# Fitting a minibinder to a Nitrospirota SmpA/OmlA domain protein

How does a small protein grip a surface where aromatic rings lie among charged side chains? Covering the rings calls for nonpolar groups, yet each neighboring charge needs either water or a polar partner. This is the problem posed by our target, a lipoprotein SmpA/OmlA domain-containing protein from Nitrospirota.

Target sequence: MTMIKTIRCLSGIGVLALMAGCASMPTLEQQEQLVQANNLVLDQITTRAVVNAWGKPPLYHSEFSYFFVMPDFRVIPRSRVGTGEAPKGWKAGVHAGEGVYFAYPDRGWLLVFLDDRLAYKEELKAEELRALAKSWAYEDRFKTRLDEAPRP

Starting binder sequence: DEILRRLKEPLEYYQEQLAFNIRVLNGEEEPMEGYDEEDIKYLIEYSKDKIADLKVAIAVRKAELAAQ

Backbone model:
Amino acid sequence: MTMIKTIRCLSGIGVLALMAGCASMPTLEQQEQLVQANNLVLDQITTRAVVNAWGKPPLYHSEFSYFFVMPDFRVIPRSRVGTGEAPKGWKAGVHAGEGVYFAYPDRGWLLVFLDDRLAYKEELKAEELRALAKSWAYEDRFKTRLDEAPRP
Amino acid sequence: DEILRRLKEPLEYYQEQLAFNIRVLNGEEEPMEGYDEEDIKYLIEYSKDKIADLKVAIAVRKAELAAQ
Repeated sequence: MTMIKTIRCLSGIGVLALMAGCASMPTLEQQEQLVQANNLVLDQITTRAVVNAWGKPPLYHSEFSYFFVMPDFRVIPRSRVGTGEAPKGWKAGVHAGEGVYFAYPDRGWLLVFLDDRLAYKEELKAEELRALAKSWAYEDRFKTRLDEAPRP
Repeated sequence: DEILRRLKEPLEYYQEQLAFNIRVLNGEEEPMEGYDEEDIKYLIEYSKDKIADLKVAIAVRKAELAAQ
């Protein structure tokens, strides 16, 4: 009955690496369980875990992104990403990297990942999420228009 | 500094985007296809917020570099 001995934990070297990861980062399955329980813990959830639990986001965006923490440990959010607590361990200053944005209108969630770690979450109405995504699409088209415009 | 460069580049694009959409509301430019007046007003506020946030981020990063 017990599947413990068949749970790939017996891979030797892989077991050691997983134990180190479990000490500081939940496994993919544990992340999926957090997402399924609507317990979106900052800095512990990856894009893959969200996709595995909820499916591909209906609305998606990526861009170089930043968050900043004031010296008094408040987070001043980038626009339209809202205010909130910073991930544990962030110091005052600018935290920047490759940003990925998942929007799930039917679930009411905007999720923002920085370097594949959930950095920000906000509950938003479906209409607001769709408006935000329309703005992302506008940015791409406008940038293309500017880059293709003749220069003096 | 690479972070400063990557903050300043989008600032310029949002400033151009804002200026363009203000001209659209003033009847001085044609709106991009698929975007009505309500969309343009939303984009203007969105761009203003982006510009303000980027300016703060740039100022904070400059202060960080000066303290090194």

The 68-residue binder has two helices joined by a loop. It meets a target helix bearing Y138 and F142, strands bearing F64 and Y66, and a loop around target R78. All structures and binding effects here come from computation, with nothing measured. Each round mutates the current lead, meaning the best binder so far.

## Round 1: E33A+Y35Q+D53H+A57L

For the E33A+Y35Q+D53H+A57L variant, predicted affinity falls sharply relative to the starting design. Originally, binder Y35 lies against target K134 and Y138, and binder E33 makes a backbone hydrogen bond to target R141. Binder D53 and A57 meet target S79 and Y66, respectively. The variant cannot be placed reliably, so the lost tyrosine ring is only one possible cause.

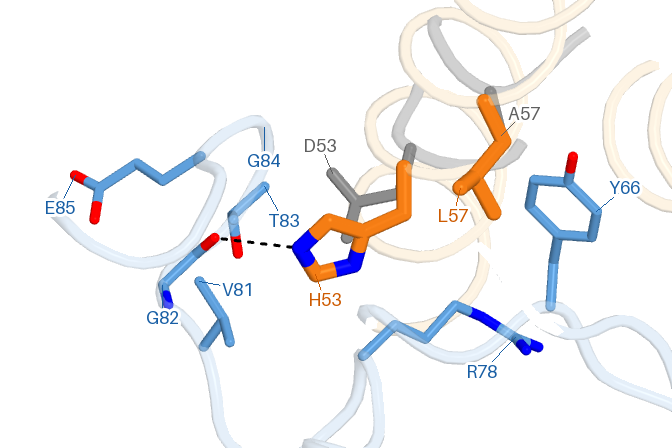
D53H and A57L near target Y66, R78 and T83, with old side chains gray, new ones orange and target residues blue. These views use one predicted model apiece and draw its polar contacts as dashes; the text counts only contacts that most of the models share.

## Round 2: D39Q+Y46W

For the D39Q+Y46W variant, computed affinity declines steeply. In the lead, binder D39 forms a salt bridge with target K134, while binder Y46 rests on target L132 and S135 and hydrogen-bonds to target E139. No dependable binding geometry emerges for the variant. Removing the charge, enlarging the ring or both could be responsible.

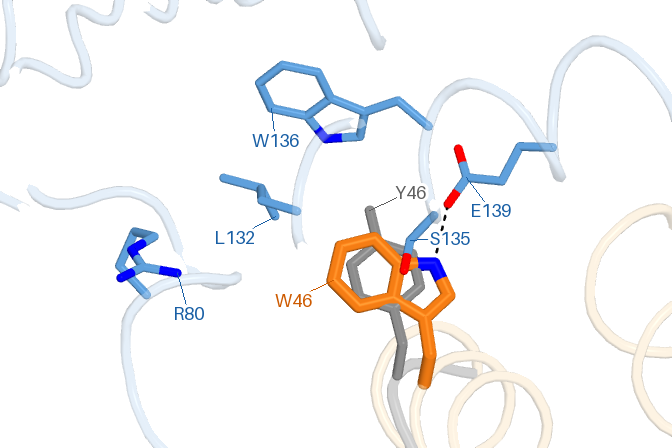
Y46W beside target L132, S135 and E139.

## Round 3: F20L+L43R+Y46F+V60A

The F20L+L43R+Y46F+V60A variant is predicted to bind far worse. Binder F20 and V60, which cover target F142 and V94 respectively, both shrink. Binder L43, beside target Y138, becomes charged, and binder Y46 loses the hydroxyl that can bond to target E139. Any of these might be costly, but the variant's placement is too uncertain to tell.

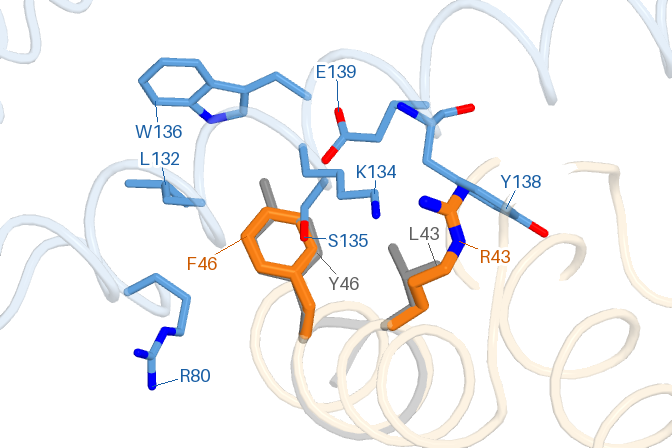
Y46F and L43R, overlaid on the earlier design's pose, near target S135, Y138 and E139.

## Round 4: D49G+K50G

In the model, D49G+K50G neither helps nor hurts binding appreciably. Binder D49 gives up its contact with target S79, and binder K50 loses its salt bridge to target E63, leaving a glycine that just grazes target Y66. Those polar contacts may be worth little in this setting, perhaps because water serves the same groups nearly as well. The lead is unchanged.

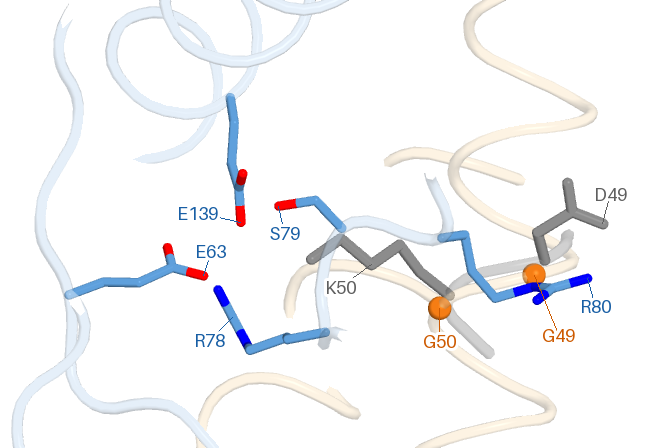
K50G and D49G near target E63, S79 and E139.

## Round 5: M32K+Y35F+Y46K+D53P

M32K+Y35F+Y46K+D53P strongly disfavors predicted binding. In the lead, binder M32 and Y35 flank target Y138, binder Y46 meets target E139, and binder D53 touches target R78 and S79. The lysines put charge where neutral side chains packed, and proline may distort the second helix. Without a trustworthy model of the complex, these remain hypotheses.

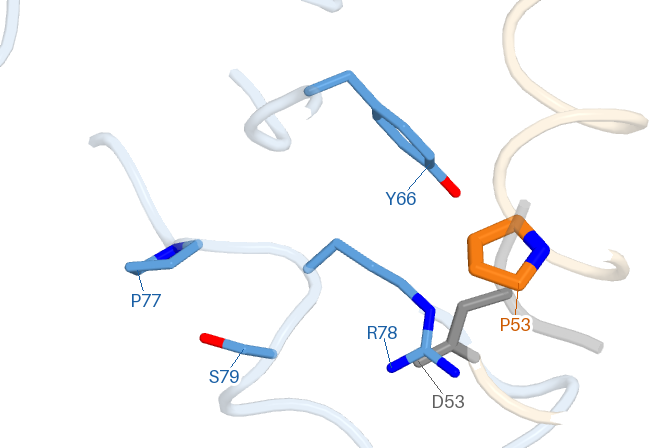
D53P beside target Y66, R78 and S79.

## Round 6: E33K+R61F

The expected consequence of E33K+R61F is greatly weakened binding. Binder K33 keeps the backbone hydrogen bond to target R141, and binder F61 settles on target A96, where arginine had only brushed target V94. Nearby, binder G34 loses its backbone bond to target K134. A positive charge near target R141 may be unwelcome, but the contacts do not clearly explain so large a drop.

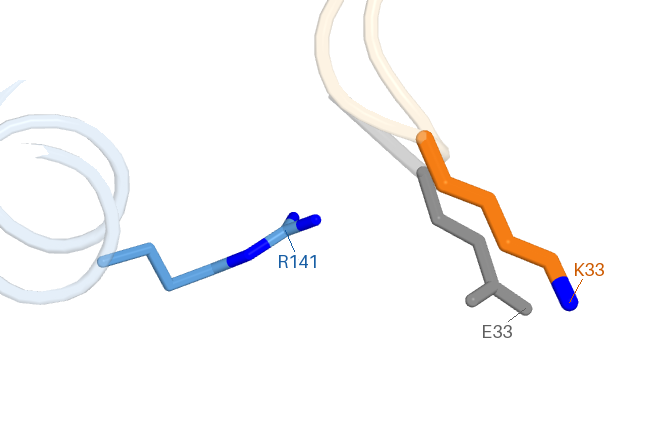
E33K next to target R141.

## Round 7: M32D+L43F+Y46R+A57F

For the M32D+L43F+Y46R+A57F variant, predicted affinity falls far below the lead's. Charged residues replace binder M32, which spans target Y138, R141 and F142, and binder Y46, which lies along the same target helix. Binder positions 43 and 57 grow bulkier beside target Y138 and Y66. The new arrangement is unresolved, and a poor combination does not condemn every mutation in it.

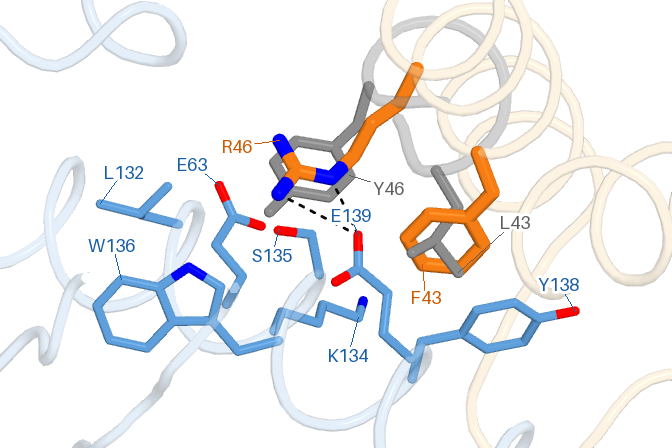
Y46R and L43F near target S135, Y138 and E139.

## Round 8: R6K+Y35G+L43A+R61L

For the R6K+Y35G+L43A+R61L variant, modelled affinity declines severely. Binder R6 pairs with target E98, and lysine at least retains its charge, while binder R61 hardly engages the target. Truncating binder Y35 and L43 removes side chains that cover target Y138. That seems the likelier cost, although no reliable complex is available to check.

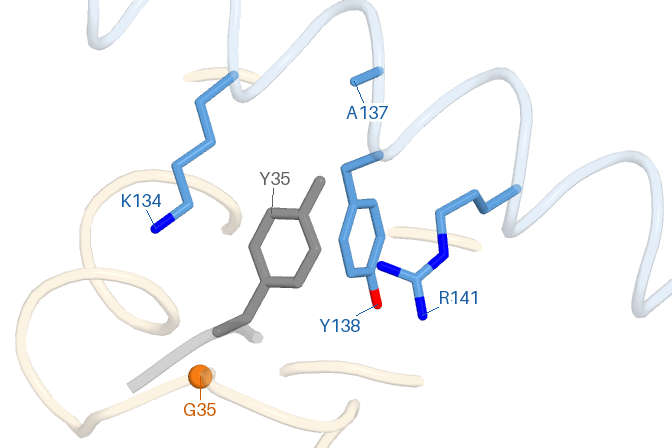
Y35G, overlaid on the earlier design's pose, near target K134, Y138 and R141.

## Round 9: Y13F+F20Y

The Y13F+F20Y variant is predicted to bind about as well as the lead. Without its hydroxyl, binder residue 13 loses a hydrogen bond to target D147 and lies against target E139, F142 and K143. Binder Y20 keeps its packing and adds a hydrogen bond to target R145. The effects may be small or may cancel, and neither mutation is adopted here.

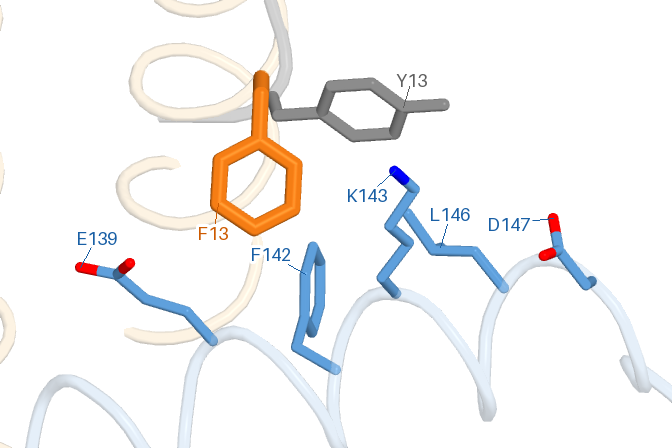
Y13F among target F142, K143, L146 and D147.

## Round 10: D39N+Y42L

By computation, D39N+Y42L hurts binding badly. The salt bridge from binder D39 to target K134 becomes a hydrogen bond, and binder L42 fails to keep the tyrosine's contact with target A131. As in round 2, neutralizing position 39 accompanies a large loss. This suggests that the charge matters, though neither round isolates it.

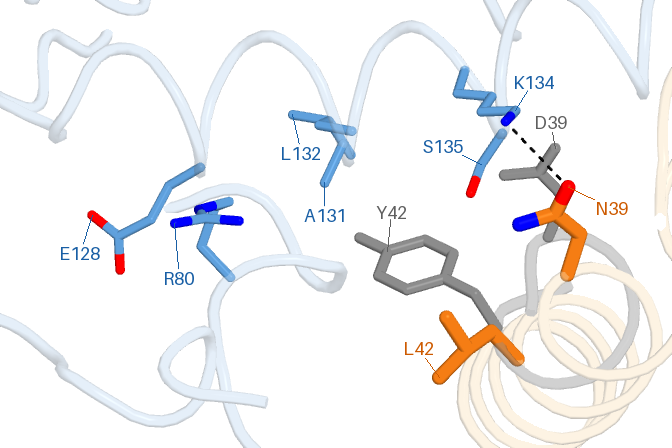
Y42L and D39N near target A131, K134 and S135.

## Round 11: Y14F+Q17D+F20L+A57M

Y14F+Q17D+F20L+A57M is expected to disfavor binding heavily. In the lead, binder Y14 hydrogen-bonds to target E139, binder Q17 and F20 share target F142, and binder A57 touches target Y66. The variant's contacts cannot be established. One plausible penalty is aspartate at position 17, since a carboxylate is costly to strip of water against aromatic rings.

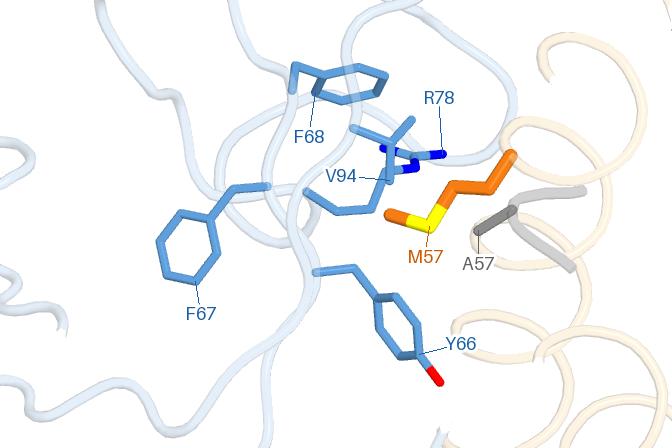
A57M near target Y66, F68 and R78.

## Round 12: Y13F+D53N

The predicted consequence of Y13F+D53N is strengthened binding. Binder F13 gives up the hydrogen bond to target D147 but spreads across target E139, F142, K143 and L146. Binder N53 leaves target R78 and S79 for a light touch on target T83 and G84. Since Y13F brought no net gain in round 9, D53N may be the useful change, unless F20Y masked a benefit there. Both mutations enter the current lead.

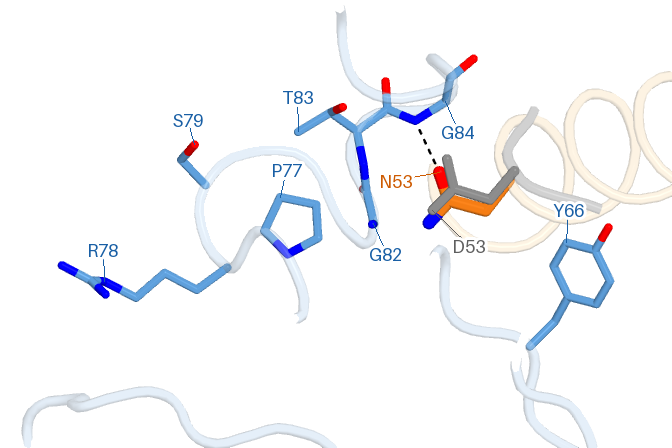
D53N beside target R78, S79, T83 and G84.

## Round 13: L7F+E16P+G34S+A52P

For the L7F+E16P+G34S+A52P variant, computed affinity falls sharply against the new lead. Binder F7 adds contact with target S65, while binder S34 loses glycine's backbone bond to target K134. Both prolines touch the target, but they sit in helices and lack the amide hydrogen that helical bonding needs. Distortion could explain why binder F13 leaves target F142 and L146, and why binder Y46 loses its bond to target E139.

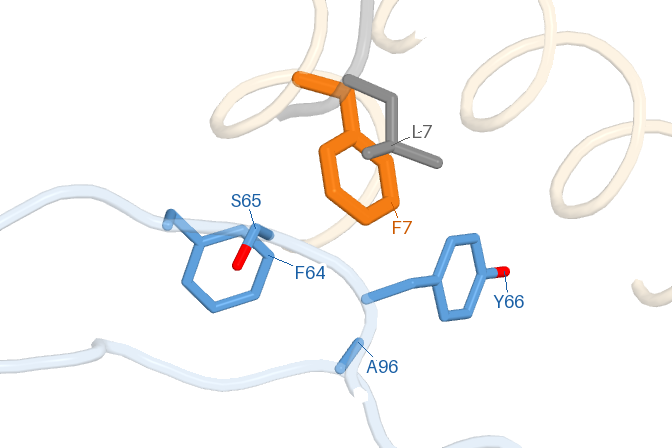
L7F against target F64, S65 and Y66.

## Round 14: Y14N+A57D

For the Y14N+A57D variant, predicted affinity improves. Binder D57 still rests on target Y66 and gains a salt bridge to target R78, which alanine could not offer. Binder N14 surrenders the tyrosine's hydrogen bond to target E139, which now pairs with binder K50. Better charge pairing plausibly outweighs the lost contacts, and both mutations carry forward.

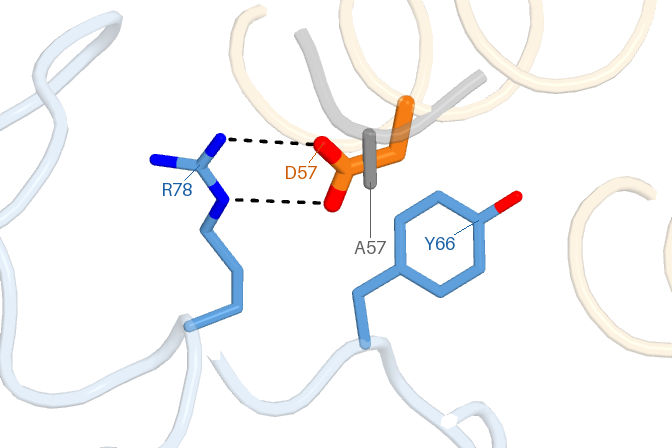
A57D with target Y66 and R78.

## Round 15: P10K+Q17L+L43F+D49N

In the model, P10K+Q17L+L43F+D49N helps binding. Where proline made no lasting contact, binder K10 forms a salt bridge with target E63 and a hydrogen bond to the backbone of target F64. Binder L17 offers target Y138 and F142 a nonpolar surface in place of an amide. Binder F43 adds target K134 to leucine's contacts, and binder N49 keeps the hydrogen bond to target T83.

Both charge pairing and hydrophobic burial may contribute, and all four mutations join the current lead. Notice that L43F also belonged to the losing combination of round 7.

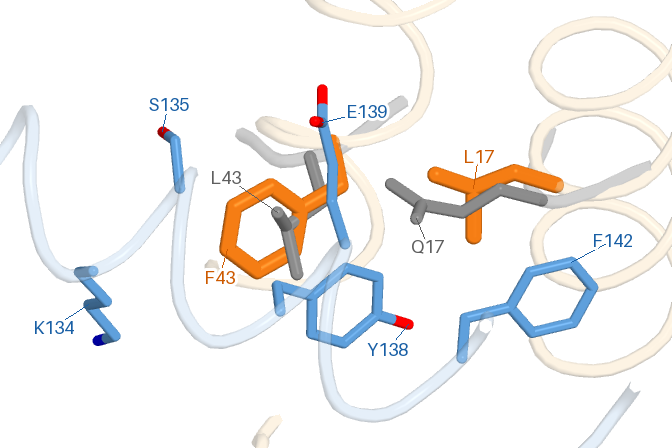
Q17L and L43F near target K134, Y138 and F142.

## Round 16: L17Y+Y46F+N49S+E64I

L17Y+Y46F+N49S+E64I disfavors predicted binding. Binder Y17 extends its packing to target E139, and binder S49 still bonds to target T83. However, binder F46 cannot hydrogen-bond to target E139 and shifts toward target L132, while binder I64 loses glutamate's bond to target Y66. The added packing apparently does not repay these polar losses.

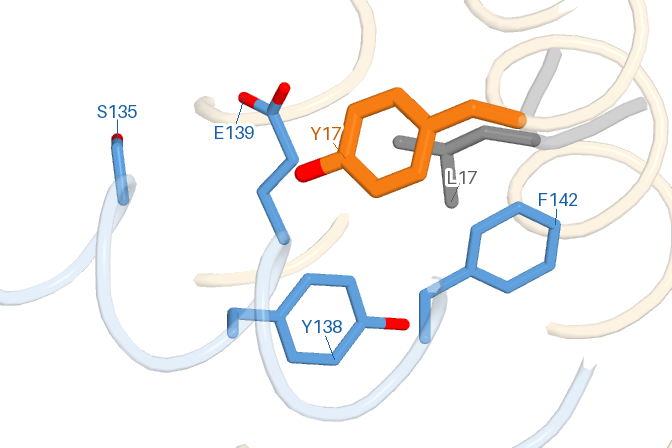
L17Y beside target Y138, E139 and F142.

## Round 17: F13R+Y35W+I40F+E64F

The computed consequence of F13R+Y35W+I40F+E64F is much weaker binding. Binder W35 covers more of the target helix, and binder F40 closes on target Y138. Yet binder R13 only skims target F142 and L146, where phenylalanine packed, and binder F64 loses the hydrogen bond to target Y66. Larger rings in one region seem unable to offset losses elsewhere.

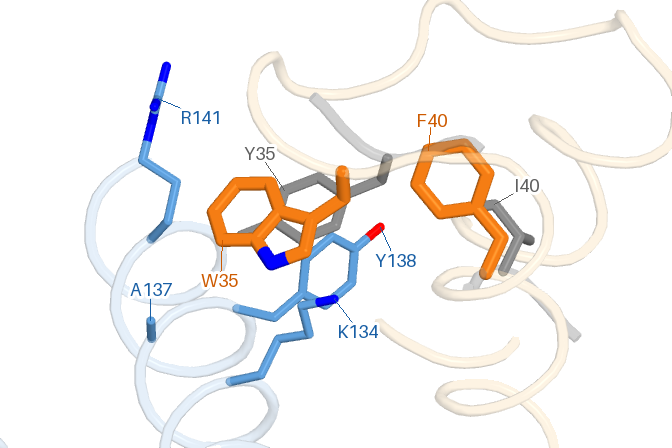
Y35W and I40F near target K134, A137, Y138 and R141.

## Round 18: N14E+M32R

For the N14E+M32R variant, predicted affinity falls relative to the lead. Binder E14 puts a negative charge near target E139, which asparagine only brushed. Binder R32 stays on target Y138 but loses methionine's packing against target R141 and F142, and it approaches the positive target R145. Repulsion at either site, along with poorer packing, is a reasonable explanation.

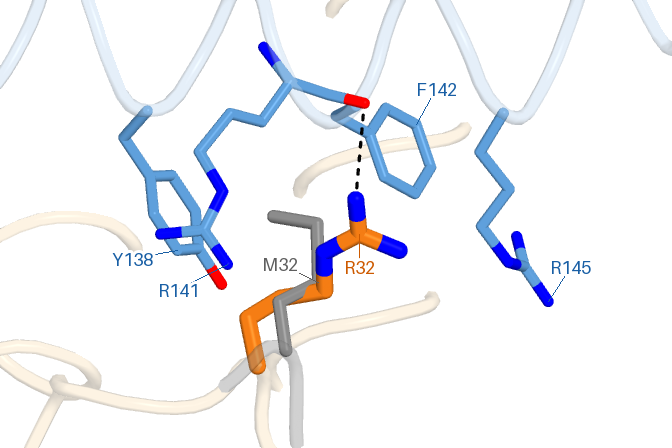
M32R among target Y138, R141, F142 and R145.

## Round 19: F13I+Y35K

For the F13I+Y35K variant, modelled affinity declines. Binder I13 retains only target K143 from the patch that phenylalanine covered. Binder K35 still touches target Y138 but leaves target K134, whose charge it now shares. Flat rings appear to cover this helix better than these replacements do, and the lead stands.

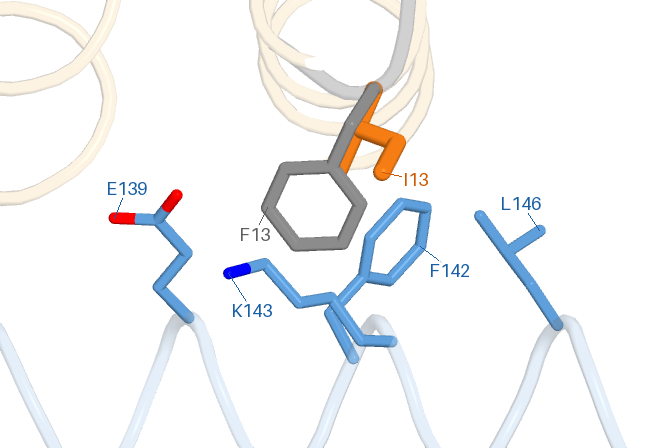
F13I near target E139, F142, K143 and L146.

## The resulting design

The best design comes from round 15 and carries P10K+Y13F+Y14N+Q17L+L43F+D49N+D53N+A57D. It is predicted to bind far better than the starting binder, with a confidently modelled interface.

Final sequence: DEILRRLKEKLEFNQELLAFNIRVLNGEEEPMEGYDEEDIKYFIEYSKNKIANLKVDIAVRKAELAAQ

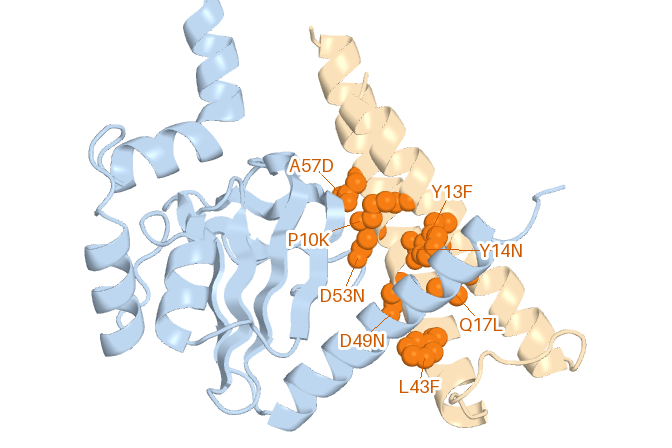
The whole final complex, with the target pale blue, the binder pale orange and side chains that differ from the start as orange spheres.

## What this target wants

The predictions favor nonpolar cover over the target helix around Y138 and F142. The binder supplies it with rings at F13, F20, Y35 and F43, and aliphatic side chains at L17 and M32.

Around that patch, they favor complementary charges. Binder R6 and K10 meet target E98 and E63, while binder D39 and D57 meet target K134 and R78. Hydrogen bonds complete the fit: binder Y46 reaches target E139, binder E64 reaches target Y66, and the neutral amides of binder N49 and N53 suit the target loop at T83 and G84.

The predictions argue against new prolines in the binder's helices, charged residues at position 32, like charges facing target E139 or R145, and replacing binder Y35, D39 or Y46. Because the mutations always come in groups, each of these preferences is an inference from combinations.